# An antibody Fv against the aromatic face of a cold-shock protein

The starting design was a 240-residue antibody Fv that sat across the exposed β-sheet of a bacterial cold-shock protein. Structures and outcomes alike were computed, so every statement about binding is a prediction from a modeled interface, not a measurement.

Target sequence: MPRGKVKWFNENKGFGFIEQENGEDVFVHYSVIEMEGFRTLPEGCEVEFESVSGEKGLQATKVIKL

Starting design: VH: QVQLQESGPGLVKPSETLSLTCTVSGGSISNRYIELGWIRQPPGKGLEWIGSIIASIPPLYNPSLKSRVTISVDTSKNQFSLKMNSMTAADTAVYYCAREDHREPSEGEYDNRRVKFYWGQGTLVTVSS VL: QSALTQPPSVSGAPGQRVAISCTGSSANVGANLEVHWYQQLPRTAPKLLIYGNNYRLSGVPDRFSGSQSGTSASLVITGLQPEDEADYFCQSDFRDRELAVFGTGTKVTVL

Here is the predicted structure of the unmutated complex.
């Protein structure tokens, strides 16, 4: 799975972006974050993810915090 | 400078559908870091969030209104819209469109506290026979 | 849906200090409330004053300040001026990420 770094994530609204080394930013909705409890991502943490091309760009379909 | 302007009818008959459009100038609405939304305020009362849309996820709607509300975006006209079915007298309010810019990637380091908020002037919609 | 609770009104003489509370519950907003504060003059759109509990936007007088503790937030106006007479609203999202909510609103009266 591709790896990236969380650019920012708004915990209250439940969305943010993953920064890739050689690609466009990837939109992340909290519903695709695989973890126990409240699904959130610390800013700057490393993640593995799967994504698809959406109408407004790349959107994550699965995110795992590393 | 980003500006928002509501347009649509000021009077709607009971049971009919309200249709409002927000025209955005001074900035594109296709930027995927922006959130677009609608808020209303009955005369002399508080503010009520109606719904919002960001990126490719489905719109998020106020649960009490969800069954009769649709928010849509027309990027070719730099506009976004509100449709609300089955209007009643309780829906008489000033309707505001709003925009929240979360971050501009070209600005360097991210800072949540630099989120920008924009509101339209509001348009009064009266539901009356 | 639960609203954020604010006092209906507060009042003070010019030059005095007034404080407006904004209270959620841990079930609605989690352990820490984060709010934005708006000022609304009659027949105008709300104007954002404070973002993220305590960040005062550019152009907002420094007599406006915000703070937060637990599930409660506060807007304080010191050196109250006649032009501060307005309605004030807090706004935050629910912990469930399904609904942005506004507070019930507070009318500030300058005596």
């Amino acid at each position: 799975m591709p790896r990236g770094k969380v650019k920012w994530f708004n915990e209250n609204k439940g969305f943010g972006f993953i920064e890739q080394e050689n690609g466009e930013d990837v939109f992340v909705h909290y519903s695709v974050i695989e973890m126990e409890g409240f699904r959130t991502l610390p800013e700057g943490c490393e993640v593995e993810f799967e994504s698809v091309s959406g109408e407004k760009g790349l959107q994550a379909t699965k995110v795992i915090k590393l | 400078q980003v500006q928002l302007q509501e347009s649509g009818p000021g009077l709607v008959k009971p049971s009919e559908t309200l249709s409002l459009t927000c025209t955005v100038s001074g900035g594109s609405i296709s930027n995927r870091y922006i959130e677009l939304g609608w808020i209303r305020q009955p005369p002399g009362k508080g503010l009520e969030w109606i719904g919002s849309i960001i990126a490719s996820i489905p719109p998020l709607y106020n649960p009490s209104l969800k069954s009769r509300v649709t928010i849509s975006v027309d990027t070719s006209k730099n506009q976004f819209s509100l449709k609300m079915n089955s209007m009643t007298a309780a829906d008489t309010a000033v309707y505001y469109c709003a925009r929240e810019d979360h971050r501009e990637p070209s600005e360097g380091e991210y800072d949540n506290r630099r989120v920008k908020f924009y509101w339209g002037q509001g348009t009064l919609v009266t539901v009356s026979s | 849906q639960s609203a954020l609770t604010q006092p209906p009104s507060v009042s003070g003489a010019p030059g005095q200090r007034v404080a407006i509370s904004c209270t959620g519950s841990s079930a609605n907003v989690g352990a820490n409330l984060e709010v934005h504060w708006y000022q609304q003059l009659p027949r105008t759109a709300p104007k954002l004053l404070i973002y993220g509990n305590n960040y005062r936007l550019s152009g907002v007088p420094d007599r406006f300040s915000g703070s937060q503790s637990g599930t409660s937030a506060s807007l304080v106006i010191t050196g109250l001026q006649p032009e501060d007479e307005a309605d004030y609203f807090c706004q935050s999202d629910f912990r469930d990420r399904e609904l942005a909510v506004f507070g019930t609103g507070t009318k500030v009266t300058v005596l």

Numbering runs sequentially along each chain and follows no antibody scheme. The heavy chain covered the target's aromatic strand residues: heavy-chain R32 and Y33 lay against target F17, heavy-chain I54 against target F15, heavy-chain A55 and I57 against target F27, and heavy-chain H102 and R103 against target W8. Salt bridges joined heavy-chain R32 to target E24, and heavy-chain E35 and E100 to target K13. The light chain met the neighboring loops around target N12 and F38.

Each variant was made from, and compared with, the best design so far, called the template. Mutations came in pairs, so an outcome belonged to both.

## CDR-L3 and the target's sheet

After light-chain R95V and R97L, the binder was predicted to hold the target more loosely than the template did. Light-chain R95 had only grazed target F38, but R97 had hydrogen-bonded to the backbone of target E11 and R39 while lying against K13, G14, Y30 and F38. Leucine cannot donate such bonds, which may have mattered. The variant could not be placed reliably on the target, and the template was kept.

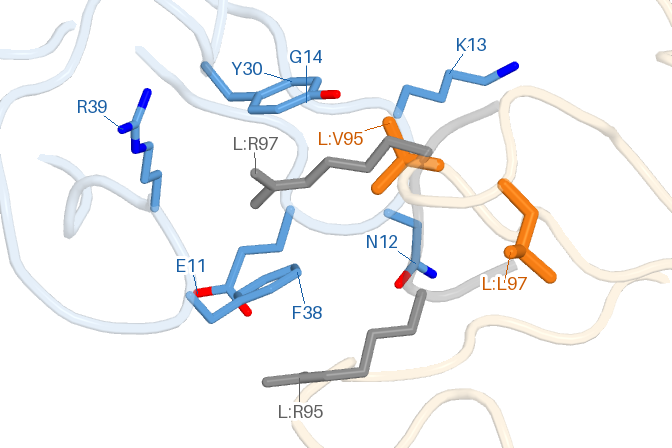
Light-chain R95V and R97L laid onto the earlier pose near target E11, Y30, F38 and R39, with old side chains gray, new ones orange and target residues blue. Dashes in these pictures mark polar contacts in a single prediction; the text follows the consensus of the predictions, so the two can differ.

With heavy-chain Y33F and I57L, modeled binding dropped. Heavy-chain Y33 had rested on target F17, and I57 on target F27 and H29. Removing a hydroxyl and moving a branch point are conservative changes, yet no dependable complex emerged, so there were no new contacts to explain the loss.

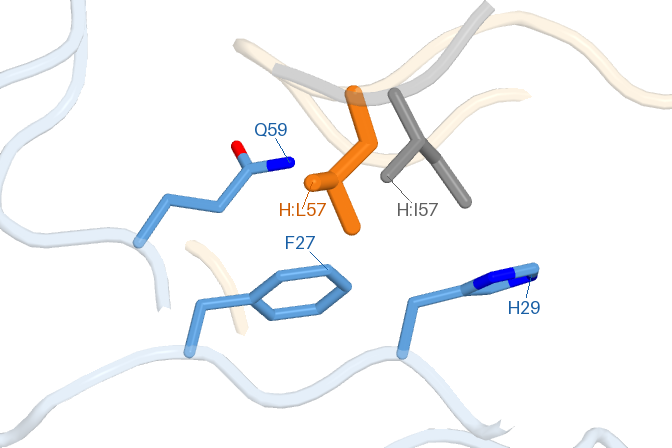
Heavy-chain I57L laid onto the earlier pose beside target F27, H29 and Q59.

Heavy-chain R32L with I54K made for a worse predicted binder. Leucine at 32 touched target F27 and K56 but gave up the arginine's salt bridge to target E24 and hydrogen bond to the D25 backbone. At 54, a hydrophobic contact with target F15 gave way to a lysine that only brushed K13, F15 and H29, probably a poor setting for its charge. The pose shifted, bringing light-chain D93 into a salt bridge with target K13 and taking heavy-chain R103 off target W8.

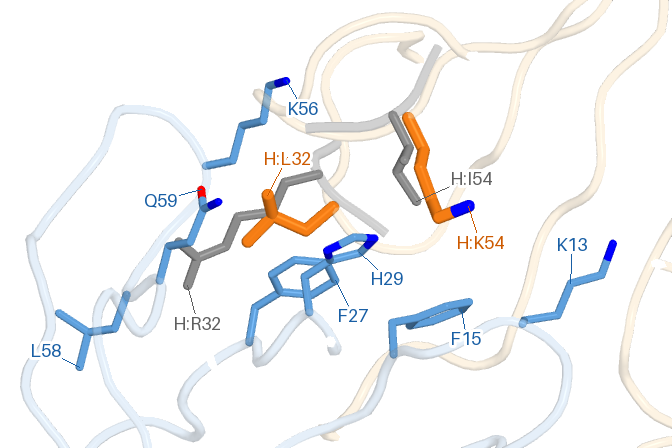
Heavy-chain R32L and I54K near target F15, F27 and K56, with the old binder laid onto the new pose.

Heavy-chain S56Y and light-chain R95V, placed in the template, appeared unfavorable to predicted binding. The serine had lain at the fringe of target K56 and Q59, and the arginine at the fringe of target F38. A tyrosine might have been too bulky there, but the variant's placement was too uncertain to tell. It also shared light-chain R95V with the first variant.

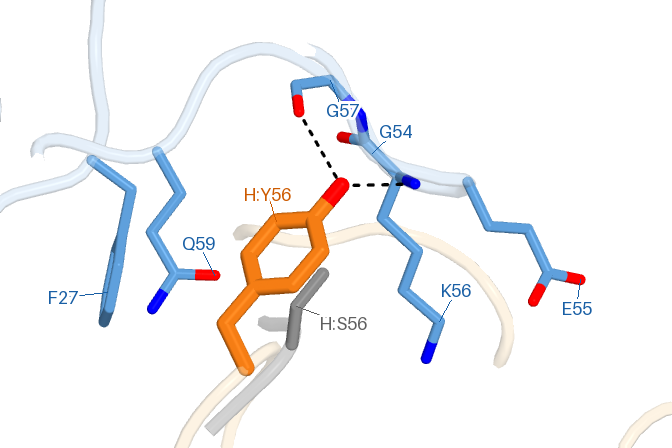
Heavy-chain S56Y beside target F27, K56 and Q59.

## CDR-H2, CDR-H3 and their surroundings

After heavy-chain P58H and H102F, the binder was predicted to grip the target more tightly than the template did. The proline had made no lasting contact, whereas histidine at 58 lay against target F27 and H29 and hydrogen-bonded to H29, plausibly because its ring offered both a flat face and polar nitrogens. Phenylalanine at 102 kept target K13 and F15 but had less contact with W8.

Nearby, heavy-chain I54 reached target F27, and heavy-chain I57 traded target H29 for K56 and Q59. Heavy-chain R32 left target K56, and heavy-chain R103 left target W8. Both mutations were carried forward.

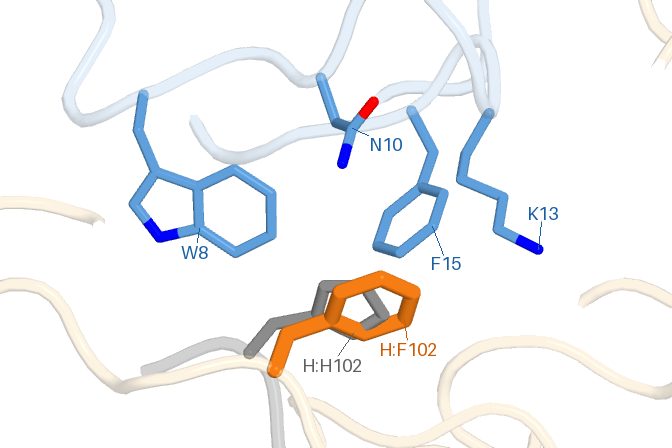
Heavy-chain H102F among target W8, N10, K13 and F15.

With heavy-chain S56D and light-chain D96Q, binding fell in the model. The aspartate formed a salt bridge with target K56. The glutamine, replacing a residue that had scarcely met target Y30, contacted Y30, F38 and R39 and made hydrogen bonds involving backbone atoms with Y30 and R39. These apparent gains did not explain the result: a richer set of contacts need not mean a better interface.

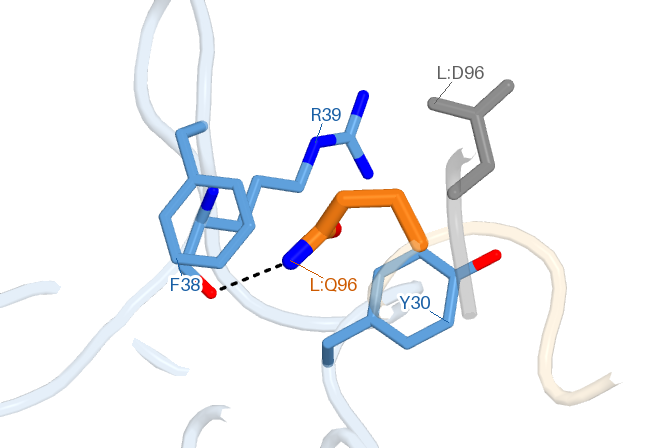
Light-chain D96Q beside target Y30, F38 and R39.

Heavy-chain I54L with E104P made for a better predicted binder. Leucine covered the same target rings as isoleucine, F15 and F27, though its different branching may have fitted them better. The glutamate had been out of steady contact, and the proline came just within reach of target W8, while heavy-chain F102 picked up target N10. Proline restricts the backbone and may have steadied CDR-H3. This variant became the template.

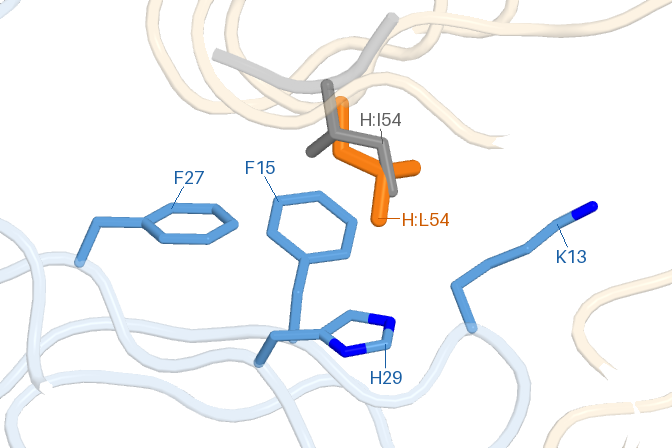
Heavy-chain I54L beside target K13, F15, F27 and H29.

Heavy-chain Y33D and P104N seemed inconsequential for predicted binding. The tyrosine had lain against target W8 and F17 and the proline had grazed W8, but neither replacement kept a steady contact. Heavy-chain L54 and A55 also lost target F27, and heavy-chain P105 lost target K7. Heavy-chain R32 gained a salt bridge with target D25, which may have compensated, although it also approached the like charge of target K7. The template was retained.

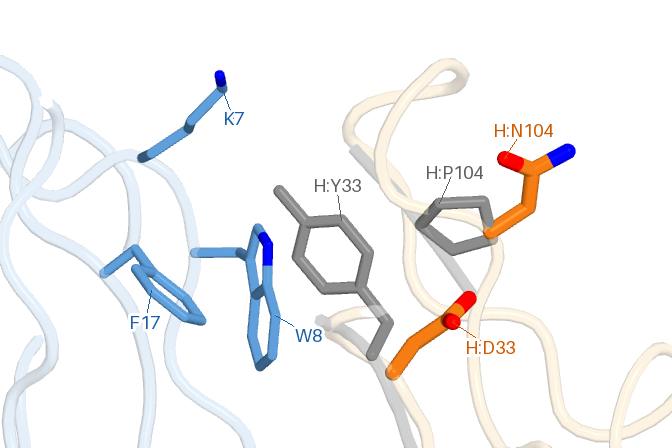
Heavy-chain Y33D and P104N near target K7, W8 and F17.

After heavy-chain L54I and light-chain R95V, the binder was predicted to hold on far more loosely than the template. The restored isoleucine still met target F15 and F27, while the valine lost the arginine's faint contact with target F38. Heavy-chain R103 replaced Y33 against target W8, and heavy-chain F102 left target N10. These modest changes hardly accounted for so large a drop. Light-chain R95V had now appeared in three poorer variants, which cast suspicion on it without isolating it.

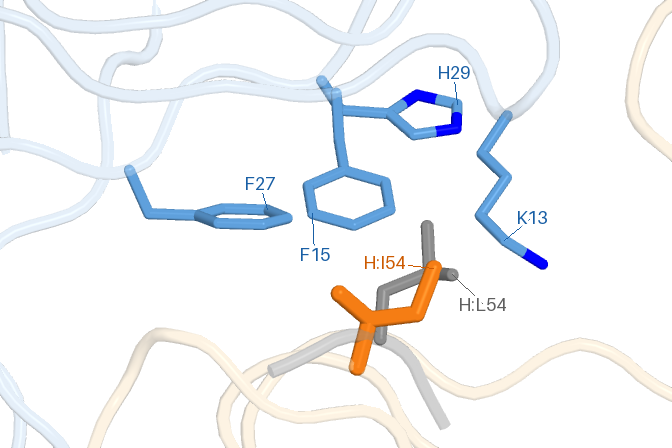
Heavy-chain L54I beside target K13, F15, F27 and H29.

## The heavy chain around target W8 and F27

With heavy-chain Y33F and F102I, modeled binding declined. Phenylalanine at 33 kept target W8 but lost F17, and isoleucine at 102 kept target K13 and F15 but lost W8 and N10. Heavy-chain P105 left target K7, and heavy-chain R32 again paired with target D25 close to K7. Thinner coverage of the aromatic face was a possible cause, although the variant with heavy-chain Y33D had lost ring contacts without a predicted penalty.

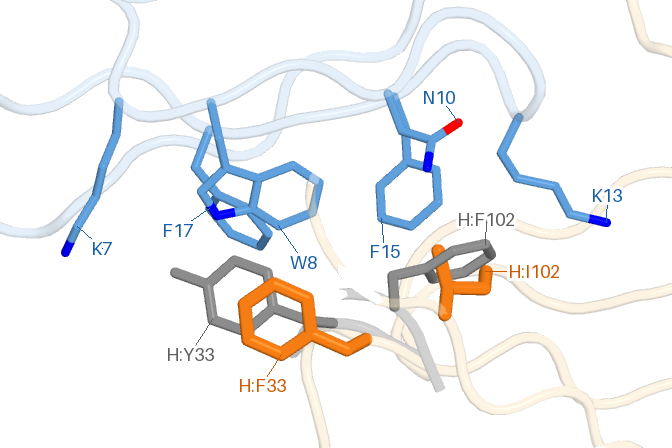
Heavy-chain Y33F and F102I among target W8, N10, F15 and F17.

Heavy-chain Y33I with P104V gave a worse binder in the model. Isoleucine reached target W8 but not F17, and valine made fuller contact with W8 than proline had. Heavy-chain A55 gained target F15, but heavy-chain L54 lost target F27, heavy-chain P105 lost target K7, and light-chain D96 lost a backbone hydrogen bond to target Y30. Placing aliphatic groups against the tryptophan apparently did not offset these scattered losses.

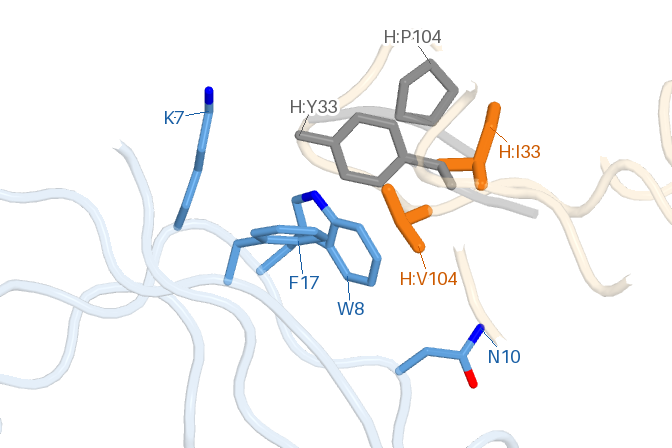
Heavy-chain Y33I and P104V near target K7, W8, N10 and F17.

Heavy-chain I57N and P105F appeared strongly unfavorable to predicted binding. The isoleucine had fitted against target F27, K56 and Q59, and the proline against target K7 and W8. Asparagine offers little nonpolar surface, while phenylalanine adds bulk and frees a constrained backbone. Either could have been responsible, but the model settled on no trustworthy arrangement that would distinguish them.

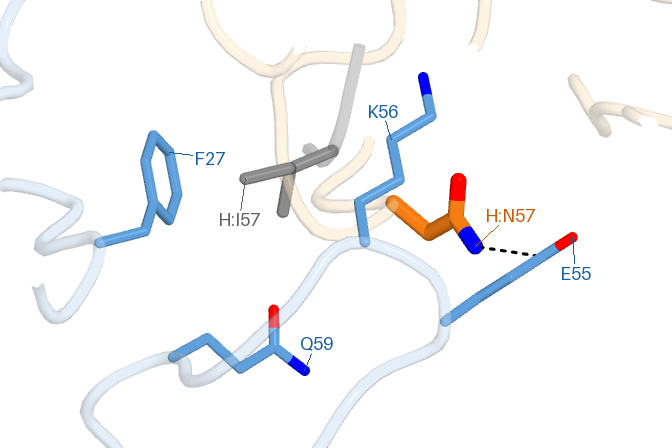
Heavy-chain I57N beside target F27, E55, K56 and Q59.

## The sheet and its polar edges

After heavy-chain A55G and light-chain G30R, the binder was predicted to hold the target more tightly than the template did. Removing the alanine's methyl group reduced its contact with target F27 to a light touch on F15 and F27. In CDR-L1, where glycine had made no stable contact, arginine formed a salt bridge with target E11, hydrogen-bonded to N12 and lay against F38. Its length and positive charge suited this mixed acidic and aromatic site, making it the likelier contributor, though this was not tested separately. Heavy-chain P105 lost target K7. Both mutations entered the template.

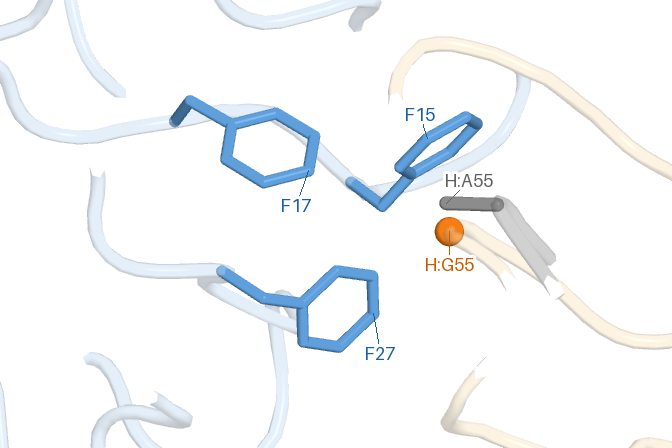
Heavy-chain A55G near target F15, F17 and F27.

With heavy-chain R32M and H58F, computed binding weakened. In this template, heavy-chain R32 lay against target F17 and G57, paired with E24, and hydrogen-bonded to the backbone of D25, K56 and L58. Methionine kept only F17. Phenylalanine at 58 preserved contact with target F27 and H29 but could not hydrogen-bond to H29. Heavy-chain Y33 also lost hydrogen bonds to target K7 and D25, and heavy-chain I57 lost target Q59. Small gains by CDR-H3 at target K7 and W8 seemingly could not replace the polar network.

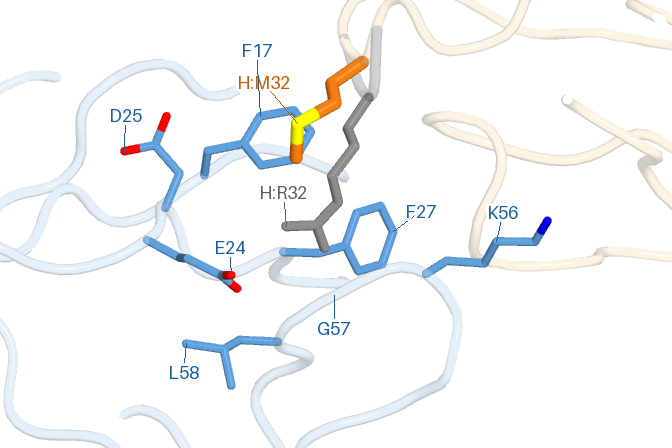
Heavy-chain R32M among target F17, E24, D25, K56 and L58.

Heavy-chain F102I with G108H made for an essentially unchanged predicted binder. This time isoleucine kept target W8 along with K13 and F15, giving up only N10, while position 108 stayed out of steady contact. Heavy-chain R32 lost its bond to the target K56 backbone. Position 102 thus seemed not to require a ring, at least in this template, which was retained.

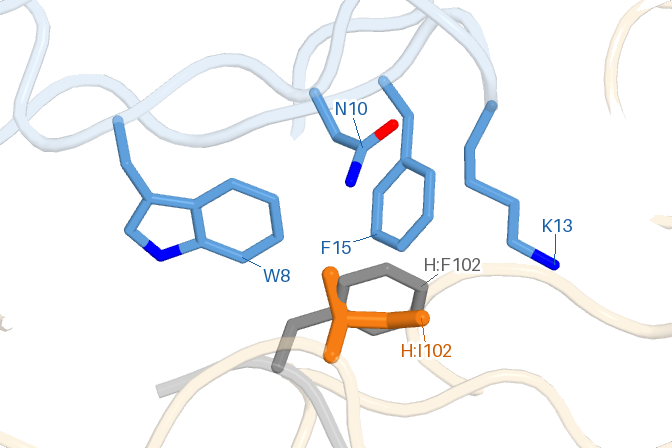
Heavy-chain F102I among target W8, N10, K13 and F15.

Heavy-chain R32D and light-chain R95L seemed unfavorable to modeled binding. Aspartate still touched target F17, but it lost the arginine's polar bonds and set a negative charge near target D25, where repulsion would be expected. The leucine had no steady contact. Heavy-chain Y33 again lost its hydrogen bonds, and heavy-chain P105 moved from target E43 to K7. New contacts from heavy-chain E35 and R103, to target K13 and W8 respectively, evidently did not compensate.

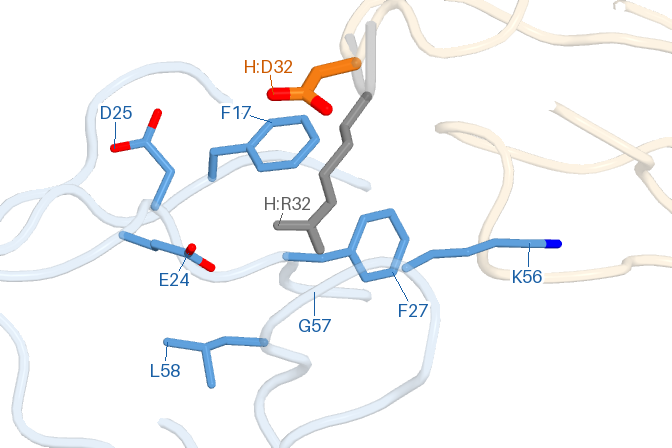
Heavy-chain R32D among target F17, E24, D25, K56 and L58.

After heavy-chain R32K and light-chain D96Y, the binder was predicted to hold on more loosely than the template. Lysine preserved the positive charge, the contact with target F17 and a hydrogen bond to the K56 backbone, but lost the E24 salt bridge and the bonds to D25 and L58. The tyrosine, like the aspartate before it, only skimmed target Y30. The surrounding contacts shifted as in the preceding variant. Charge alone appeared insufficient, probably because arginine's guanidinium group can reach more acceptors at once.

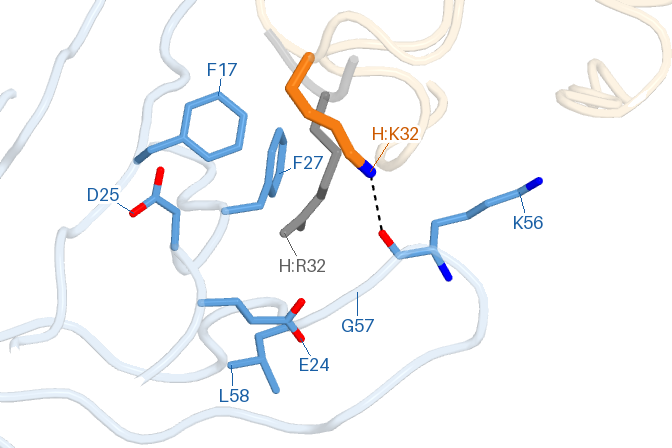
Heavy-chain R32K among target F17, E24, D25, K56 and L58.

## The assembled interface

The best design carried heavy-chain I54L, A55G, P58H, H102F and E104P together with light-chain G30R. It was predicted to bind far better than the starting design, and its interface was modeled with confidence.

Final design: VH: QVQLQESGPGLVKPSETLSLTCTVSGGSISNRYIELGWIRQPPGKGLEWIGSILGSIHPLYNPSLKSRVTISVDTSKNQFSLKMNSMTAADTAVYYCAREDFRPPSEGEYDNRRVKFYWGQGTLVTVSS VL: QSALTQPPSVSGAPGQRVAISCTGSSANVRANLEVHWYQQLPRTAPKLLIYGNNYRLSGVPDRFSGSQSGTSASLVITGLQPEDEADYFCQSDFRDRELAVFGTGTKVTVL

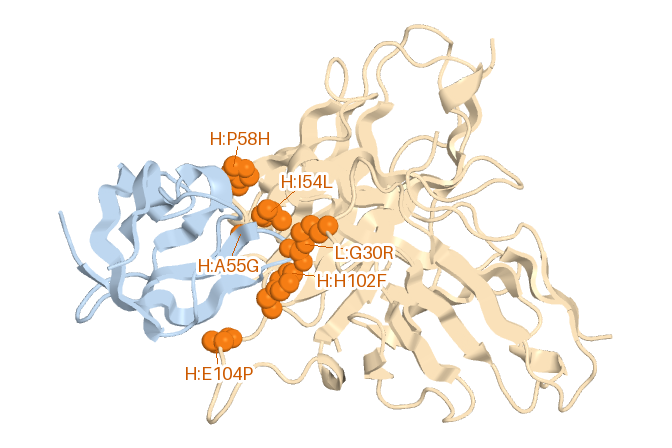
The final complex, with the target pale blue, the binder pale orange and side chains that differ from the start shown as orange spheres.

At the center, the predictions favored nonpolar and ring-bearing side chains over the target's aromatic sheet. Heavy-chain L54 covered target F15 and F27, heavy-chain I57 met target F27, and heavy-chain H58 combined ring contact with a hydrogen bond to target H29. Heavy-chain Y33, F102, P104 and P105 surrounded target W8. Isoleucine could serve at 102, and the pairing of heavy-chain Y33D with P104N was tolerated, so not every contact was essential.

At the edges, the predictions favored complementary charge and hydrogen bonding. Heavy-chain R32 engaged target E24 and the nearby backbone, and light-chain R30 engaged target E11 and N12. Heavy-chain E35 and E100 and light-chain D93 paired with target K13, while light-chain E34 hydrogen-bonded to target N12.

Although every mutation had a partner, the predictions argued most consistently against replacing heavy-chain R32, even with lysine, or light-chain R95, despite its slight contact. They also disfavored variants with lysine at heavy-chain 54, or with substitutions at heavy-chain 56 and 57 or light-chain 96 and 97. Overall, they favored close hydrophobic coverage of the target's rings, with arginines at its acidic edges and carboxylates around target K13.